The target was a bacterial transcriptional regulator of the HxlR family.

Target sequence: MTKKDKSAYCPVDYAFQRIGGKYKGRILWYLKDGIMRYGELKRIVEGITPKMLTQTLRELESDELIRRKVYKEVPPRVEYRLSETGKELVPFIDQMRIWGEKQMALD

Starting minibinder sequence: SKEAFRAAQEIFFARFQELSDKVQALEKAGLTEENLKKIREYEKQEDELHVDYLEIEEKFLKEEAKKKKKKKKKKKNN

Structure prediction before any mutation:
């Protein structure tokens, strides 16, 4: 059981427990354009360590916002994509991007 | 055991970090066709390491789930 179950009184709190932090929104945003491999995500998410990436992907998968697929070919590969629920967040994240661009222009 | 798994995690994440550093160095050197080819090769190695880690993690989690079932069963029988 996670703290999420105990503090789900407020829908805003519920949402931030699932998409908040330095990396979750960024990962969801990058996956909007299609499937990405673990190494590609590691490279594109600036500043993330492998430990943080692995942990963050596990959390997103646990919240059913992304899906993982393991291909045990040679060489093996692991792919990540948005779930249907995760895709529903893209328009919201896009609005956050637009707001962020406006704020950065004022800096 | 939890201690053994944590030790394995440290080894795997250290190896991940070494590969990540090599990719970052190539990105800083410039995204030429040659460097992009090298980056893709390192990313394949990261995928291989990631798969190995996921298998060890899954084994550990299954073992912990079995221990939890045995502990509950003993309490009910007591």
């Amino acid at each position: 059981m996670t703290k999420k179950d105990k503090s789900a009184y407020c829908p805003v709190d519920y949402a931030f427990q699932r998409i908040g932090g330095k990396y979750k929104g960024r990962i969801l945003w990058y996956l909007k354009d299609g499937i990405m491999r673990y190494g590609e995500l590691k490279r594109i998410v600036e500043g993330i360590t492998p430990k943080m990436l692995t942990q963050t992907l596990r959390e997103l998968e646990s919240d059913e916002l992304i899906r993982r697929k393991v291909y045990k070919e040679v060489p093996p590969r692991v792919e990540y994509r948005l779930s249907e629920t995760g895709k529903e967040l893209v328009p919201f994240i896009d609005q956050m991007r637009i707001w962020g661009e406006k704020q950065m222009a004022l800096d | 055991s939890k201690e053994a798994f944590r030790a394995a995690q440290e080894i795997f994440f250290a190896r991940f970090q070494e590969l990540s550093d090599k990719v970052q160095a190539l990105e800083k050197a410039g995204l030429t066709e040659e460097n992009l080819k090298k980056i893709r090769e390192y990313e394949k190695q990261e995928d291989e390491l990631h798969v190995d880690y996921l298998e060890i993690e899954e084994k550990f989690l299954k073992e912990e789930a079995k221990k939890k079932k045995k502990k509950k069963k003993k309490k009910k029988n007591n």

All structures and effects on binding described here were computed, not measured.

The first mutant changed lysine 44 to arginine in the binder's second helix, where the lysine had only grazed the target's Arg37 and Pro75. Predicted affinity was essentially unchanged, and the starting design remained the parent. Arg44 made no lasting contact with the target, which suggested that the choice between these basic side chains mattered little at the rim of the interface.

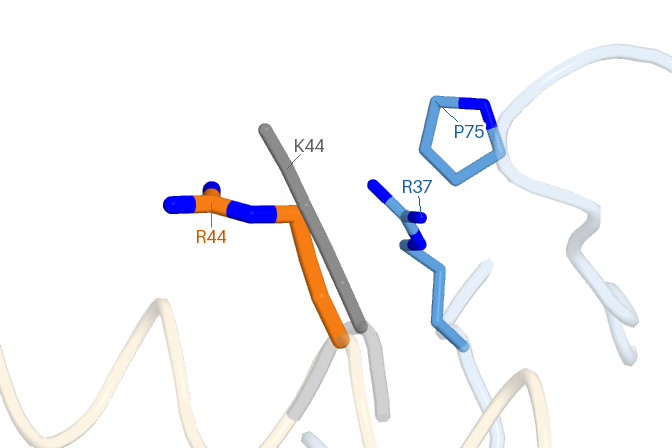
Lysine 44 to arginine, with the old side chain in gray, the new one in orange and the target's Arg37 and Pro75 in blue. The close-ups each come from a single predicted structure, whose polar contacts are dashed; the text follows the consensus of the predictions, so the two can differ.

Farther along that helix, the mutation of leucine 54 to isoleucine reshaped a side chain that rested against the target's Arg68. Computed binding held level, so the parent kept its leucine. Ile54 reached the target's Val70 and Val78 as well as Arg68, but the added contacts brought no evident benefit.

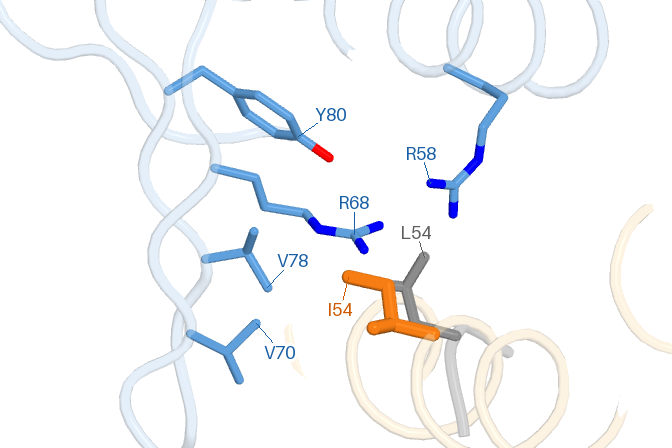
Leucine 54 to isoleucine, among target residues Arg58, Arg68, Val70, Val78 and Tyr80.

Changing histidine 50 to methionine, also in the second helix, removed a ring that lay against the target's Tyr38 and Val78 and hydrogen-bonded to its Tyr80. The mutant was predicted to bind about as tightly as the parent and was not carried forward. Met50 preserved the packing without the hydrogen bond, so that bond appeared dispensable when a flexible, nonpolar side chain filled the space.

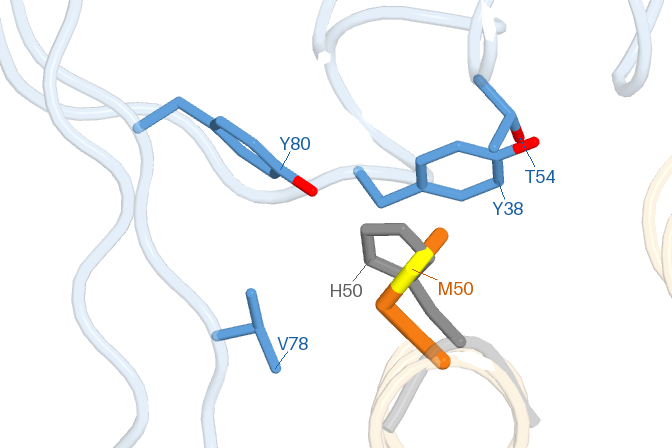
Histidine 50 to methionine, with target residues Tyr38, Thr54, Val78 and Tyr80.

The mutation of glutamate 46 to arginine reversed a charge in the second helix, at a position in light contact with the target's Gly39 and Lys42. Computed binding went down, and the parent was retained. The mutant could not be placed reliably on the target. Repulsion was a plausible cause, since the new positive charge would have stood near the target's Lys42 and Arg43.

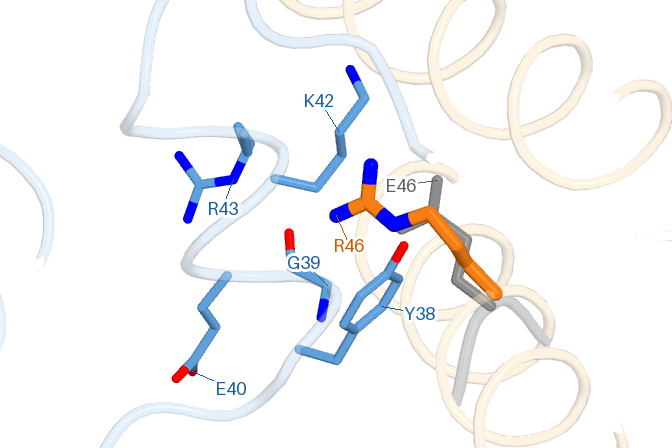
Glutamate 46 to arginine, laid onto the parent's pose beside target residues Tyr38, Gly39, Glu40, Lys42 and Arg43.

In the binder's first helix, phenylalanine 13 to leucine replaced a ring that pressed against the target's Lys51 and Thr54. Predicted affinity decreased, and the phenylalanine stayed. The bound arrangement was too uncertain for contacts to be assigned, but the smaller leucine may have covered less of the nonpolar parts of those target side chains.

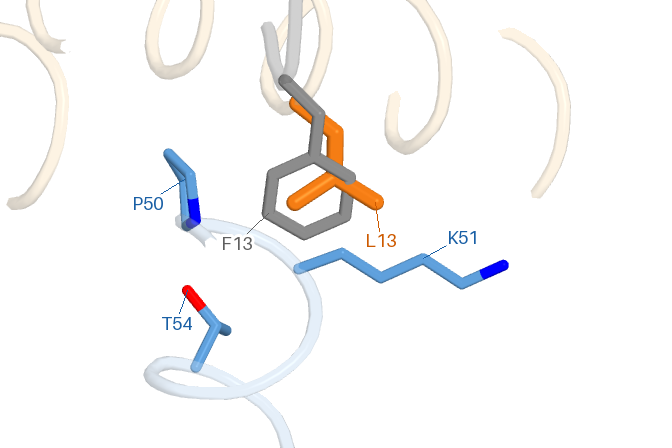
Phenylalanine 13 to leucine, with target residues Pro50, Lys51 and Thr54.

One turn earlier, glutamine 9 to glutamate altered a binder residue that had no consistent contact with the target. This mutant was predicted to bind more tightly and became the parent. Glu9 had no regular partner in this model either. Elsewhere, the binder's Glu43 packed against target Arg43, and its Val51 against target Arg77, while its Asp47 left Arg77 and hydrogen-bonded to the backbone of target Gly39. No direct contact at position 9 explained the gain, although an added negative charge could have been attracted from a distance by a site rich in arginine and lysine.

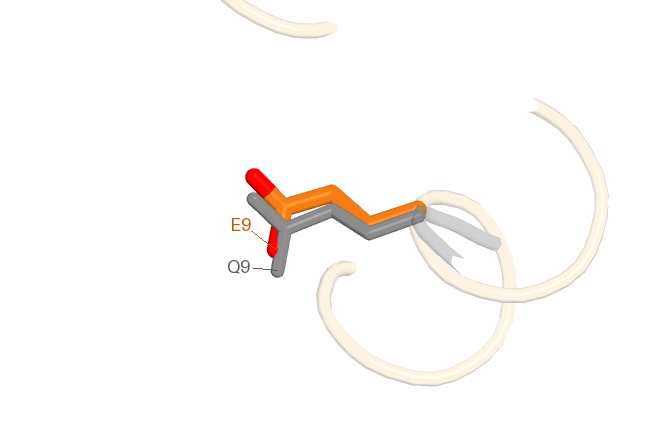
Glutamine 9 to glutamate, with no target residue near enough to be drawn.

On this parent, histidine 50 to tyrosine exchanged the ring that touched the target's Tyr38 and Val78 and hydrogen-bonded to its Tyr80. Computed binding went down, and the mutation was dropped. Tyr50 kept all those interactions and also packed against Tyr80. However, binder Ser20 lost contact with target Pro50, binder Glu43 stopped packing against target Arg43, and binder Asp47 lost its bond to target Gly39. Since methionine had been tolerated, the larger, rigid ring may have fitted only by displacing other parts of the interface.

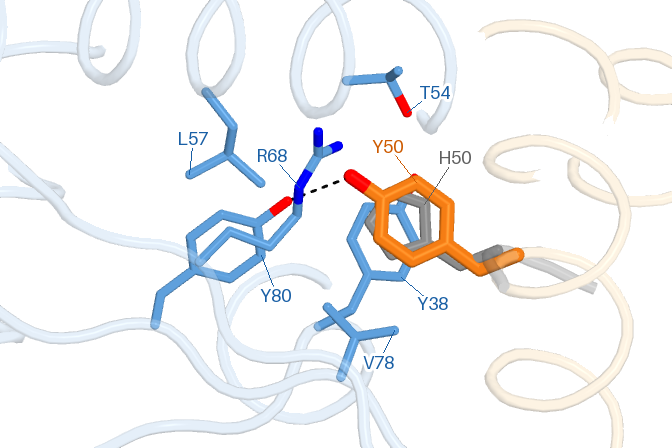
Histidine 50 to tyrosine, among target residues Tyr38, Thr54, Leu57, Arg68, Val78 and Tyr80.

The mutation of glutamate 57 to glutamine neutralized a second-helix residue that formed a salt bridge with the target's Arg58. The result was a decrease in predicted affinity, and the parent stood. No dependable model of the mutant complex emerged. Because glutamine is nearly the same size as glutamate, the missing charge was the likeliest cause.

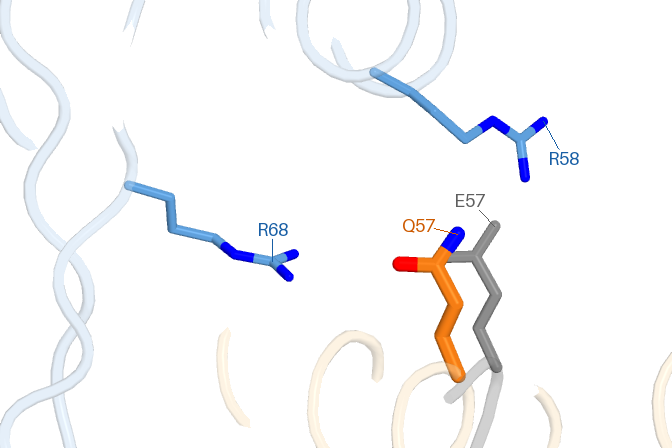
Glutamate 57 to glutamine, with the target's Arg58 and Arg68.

Leucine 54 to phenylalanine put an aromatic ring where the parent's leucine now met both Arg68 and Val78 of the target. The mutant was predicted to bind more weakly and was set aside. Its position on the target was uncertain. Taken with the neutral result for isoleucine, this suggested a space suited to a medium aliphatic side chain but not to a broad ring.

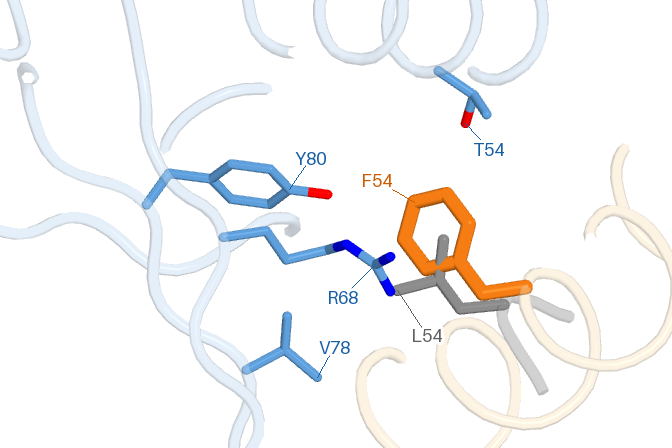
Leucine 54 to phenylalanine, beside target residues Thr54, Arg68, Val78 and Tyr80.

In the first helix, glutamine 17 to phenylalanine replaced a polar residue that brushed the target's Thr49 and Pro50. Predicted affinity decreased sharply, so the glutamine was kept. There was no trustworthy bound structure from which to read a cause, though a stiff, bulky ring might have crowded the target around Pro50, where glutamine could bend away.

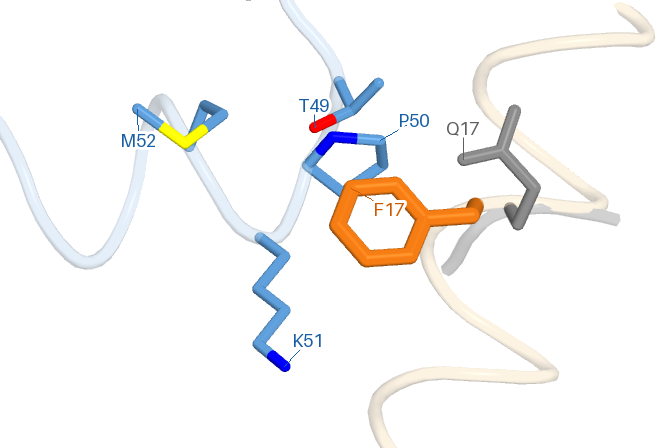
Glutamine 17 to phenylalanine, laid onto the parent's pose near target residues Thr49, Pro50, Lys51 and Met52.

The mutation of leucine 36 to isoleucine fell early in the second helix, at a residue with no sustained target contact. Computed binding scarcely moved, and the parent was unchanged. Ile36 likewise stayed clear of the target, consistent with a conservative exchange outside the interface. A hydrogen bond from binder Tyr53 to target Arg58 disappeared without apparent cost.

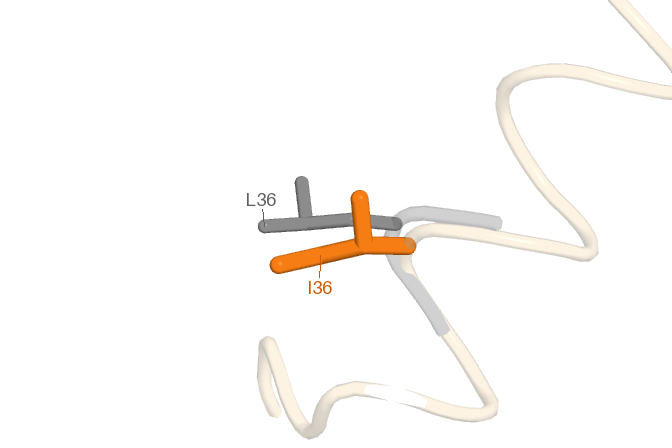
Leucine 36 to isoleucine, with no target residue close enough to appear.

Valine 51 to phenylalanine enlarged a second-helix side chain that sat against the target's Pro76, Arg77 and Val78. Computed binding went up, and Phe51 joined Glu9 in the parent. The ring still touched Pro76 and Val78 and reached target Val70 in place of Arg77, while binder Glu48 lost its contact with Pro76. The target's proline and strand valines offered a nonpolar patch, which phenylalanine probably covered more fully than valine had.

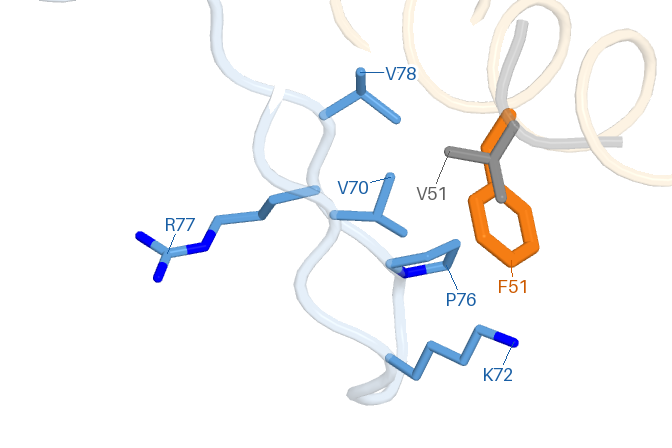
Valine 51 to phenylalanine, among target residues Val70, Lys72, Pro76, Arg77 and Val78.

A turn farther along, glutamate 55 to isoleucine replaced the binder's salt-bridge partner for target Lys72. Predicted affinity increased, and this mutant became the parent. Ile55 made no persistent target contact. In the binder's first helix, Phe16 gained packing against target Gly39 and Lys42, and Gln17 against target Pro50. Meanwhile the binder lost the hydrogen bond from Ser20 to target Lys42, along with the packing of Glu27 against target Arg43 and of Glu43 against target Gly39. The local contacts did not explain the gain. Exposed salt bridges often contribute little, and removing this one may have let the binder settle differently.

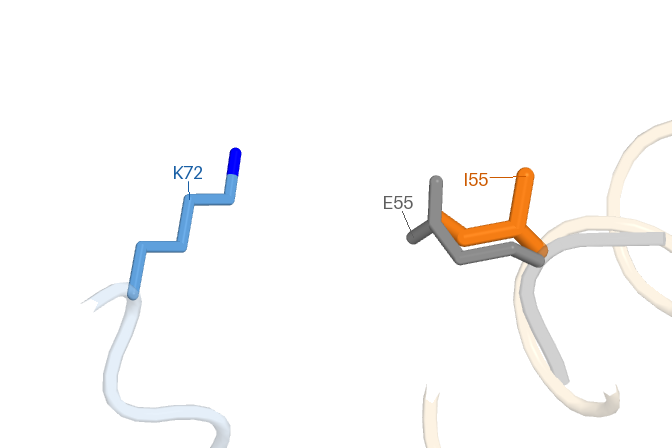
Glutamate 55 to isoleucine, with the target's Lys72.

Glutamate 57 to glutamine was then made in the new parent, in which the glutamate still paired with the target's Arg58. Computed binding went down steeply, and the mutation was discarded. Gln57 only skimmed Arg58. Binder Phe16 drew away from target Gly39 and Lys42, and binder Lys44 from target Pro75, although the binder's Ser20 and Glu43 recovered some earlier contacts. A loss in both backgrounds implied that this charge pair, unlike the one at position 55, helped to hold the complex together.

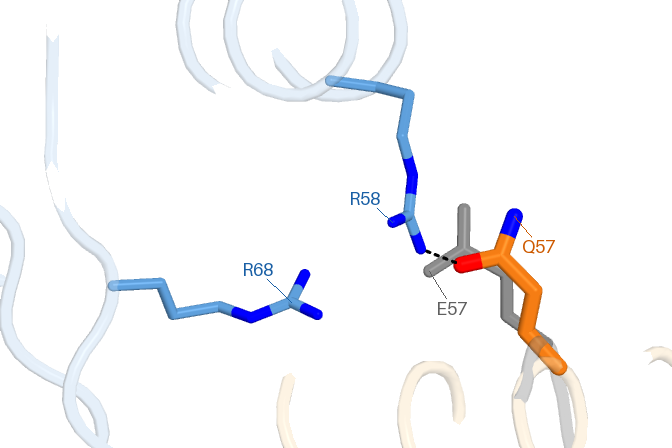
Glutamate 57 to glutamine, beside target residues Arg58 and Arg68.

Serine 20 to asparagine lengthened a first-helix residue that lay at the fringe of the target's Lys42 and Arg43. The mutant was predicted to bind more weakly, and serine was retained. Asn20 packed against both residues and hydrogen-bonded to Arg43, but binder Phe16 lost touch with target Gly39 and Lys42, as did binder Gln17 with target Pro50. The longer side chain seemed to make its own contacts at the expense of its neighbors.

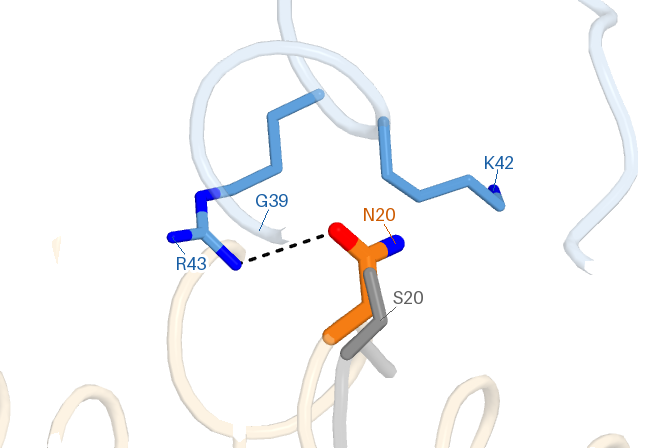
Serine 20 to asparagine, with target residues Gly39, Lys42 and Arg43.

In the second helix, aspartate 47 to tryptophan substituted a large aromatic group for an acid that formed a salt bridge with the target's Arg37. A large decrease in predicted affinity followed, and the parent was kept. Trp47 leaned against target Pro75 instead. That contact apparently could not make up for the lost charge pair, and the bulk of the ring may have added to the penalty.

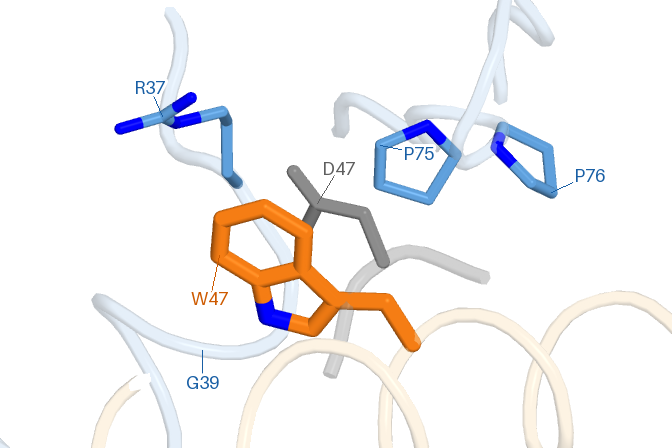
Aspartate 47 to tryptophan, among target residues Arg37, Gly39, Pro75 and Pro76.

The mutation of glutamine 24 to methionine altered a first-helix residue in glancing contact with the target's Arg43. Predicted affinity stayed about where it was, and the mutation was not adopted. Met24 lay more closely against Arg43, but packing on a flexible, charged side chain probably buried too little nonpolar surface to matter.

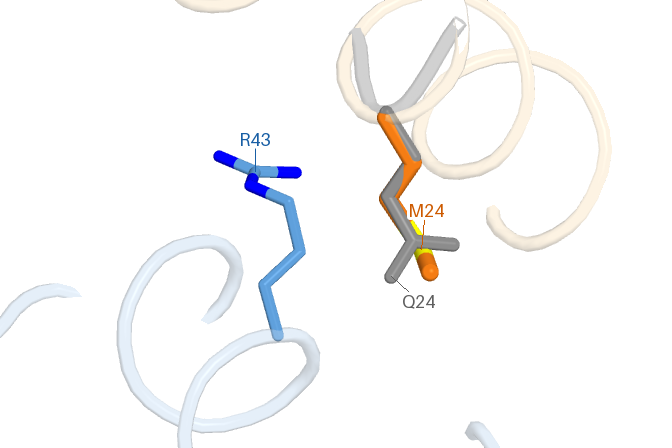
Glutamine 24 to methionine, with the target's Arg43.

Aspartate 47 to asparagine converted the binder's partner for target Arg37 into a neutral residue of similar shape. Computed binding went down, and the aspartate stayed. Asn47 packed against Arg37 and hydrogen-bonded to the backbone of target Tyr38 and Gly39. The binder's Ser20 and Glu43 regained contacts with target Lys42 and Gly39, respectively, while its Phe16 lost those same partners and its Gln17 left target Pro50. Both replacements at position 47 had removed the charge, which pointed to the salt bridge as the feature that mattered, and the smaller loss with asparagine may have reflected its better fit.

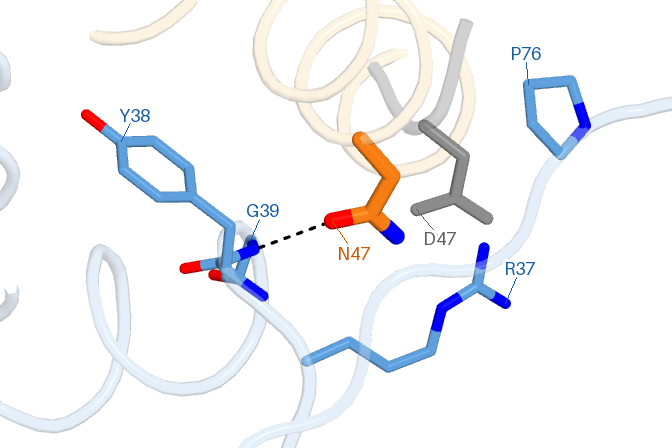
Aspartate 47 to asparagine, beside target residues Arg37, Tyr38, Gly39 and Pro76.

The best design overall carried glutamine 9 to glutamate, valine 51 to phenylalanine and glutamate 55 to isoleucine. It was predicted to bind far more tightly than the starting design, and its interface was modelled with confidence. In that model, binder Glu9 formed a salt bridge with target Arg58, a pairing not seen when the mutation was first made.

Final minibinder sequence: SKEAFRAAEEIFFARFQELSDKVQALEKAGLTEENLKKIREYEKQEDELHFDYLIIEEKFLKEEAKKKKKKKKKKKNN

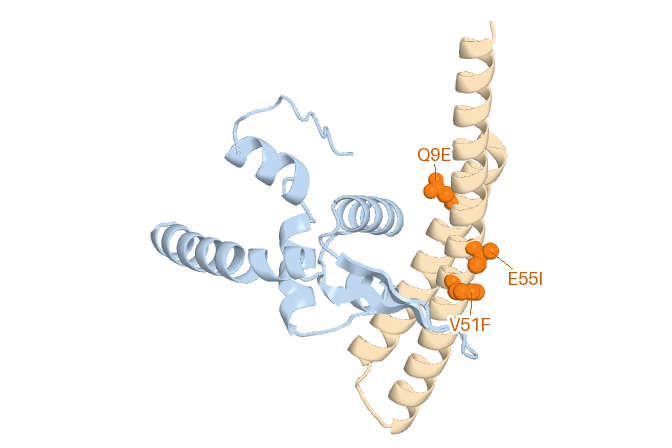
The whole final complex, with the target in pale blue, the binder in pale orange and the side chains that differ from the start as orange spheres.

The predictions favored a binder that met the target's arginines with acidic side chains. The evidence was strongest for binder Asp47 against target Arg37 and binder Glu57 against target Arg58, where even the matching amides decreased predicted affinity. The binder's Glu9, Glu43 and Glu46 extended this network, pairing in the final model with target Arg58, with Arg37 and Arg43, and with Arg43, respectively. Not every salt bridge was needed, since computed binding went up when isoleucine replaced the acid facing target Lys72.

The predictions also favored packing residues matched in size to their sites. Phenylalanine suited binder position 13, against target Pro50, Lys51 and Thr54, and position 51, against target Val70, Pro76 and Val78. Binder position 50 accepted histidine or methionine beside target Tyr38 and Val78, and position 54 accepted leucine or isoleucine beside target Arg68. The binder's Phe12, Phe16 and Tyr53 also lined the interface but were never varied.

The changes to avoid, by these predictions, were loss of the acid at binder position 47 or 57, arginine at 46, leucine at 13, asparagine at 20, and bulkier aromatic side chains at 17, 50 or 54. Extra contacts at a mutated residue were a poor guide on their own, because computed binding repeatedly went down when they came with lost packing elsewhere.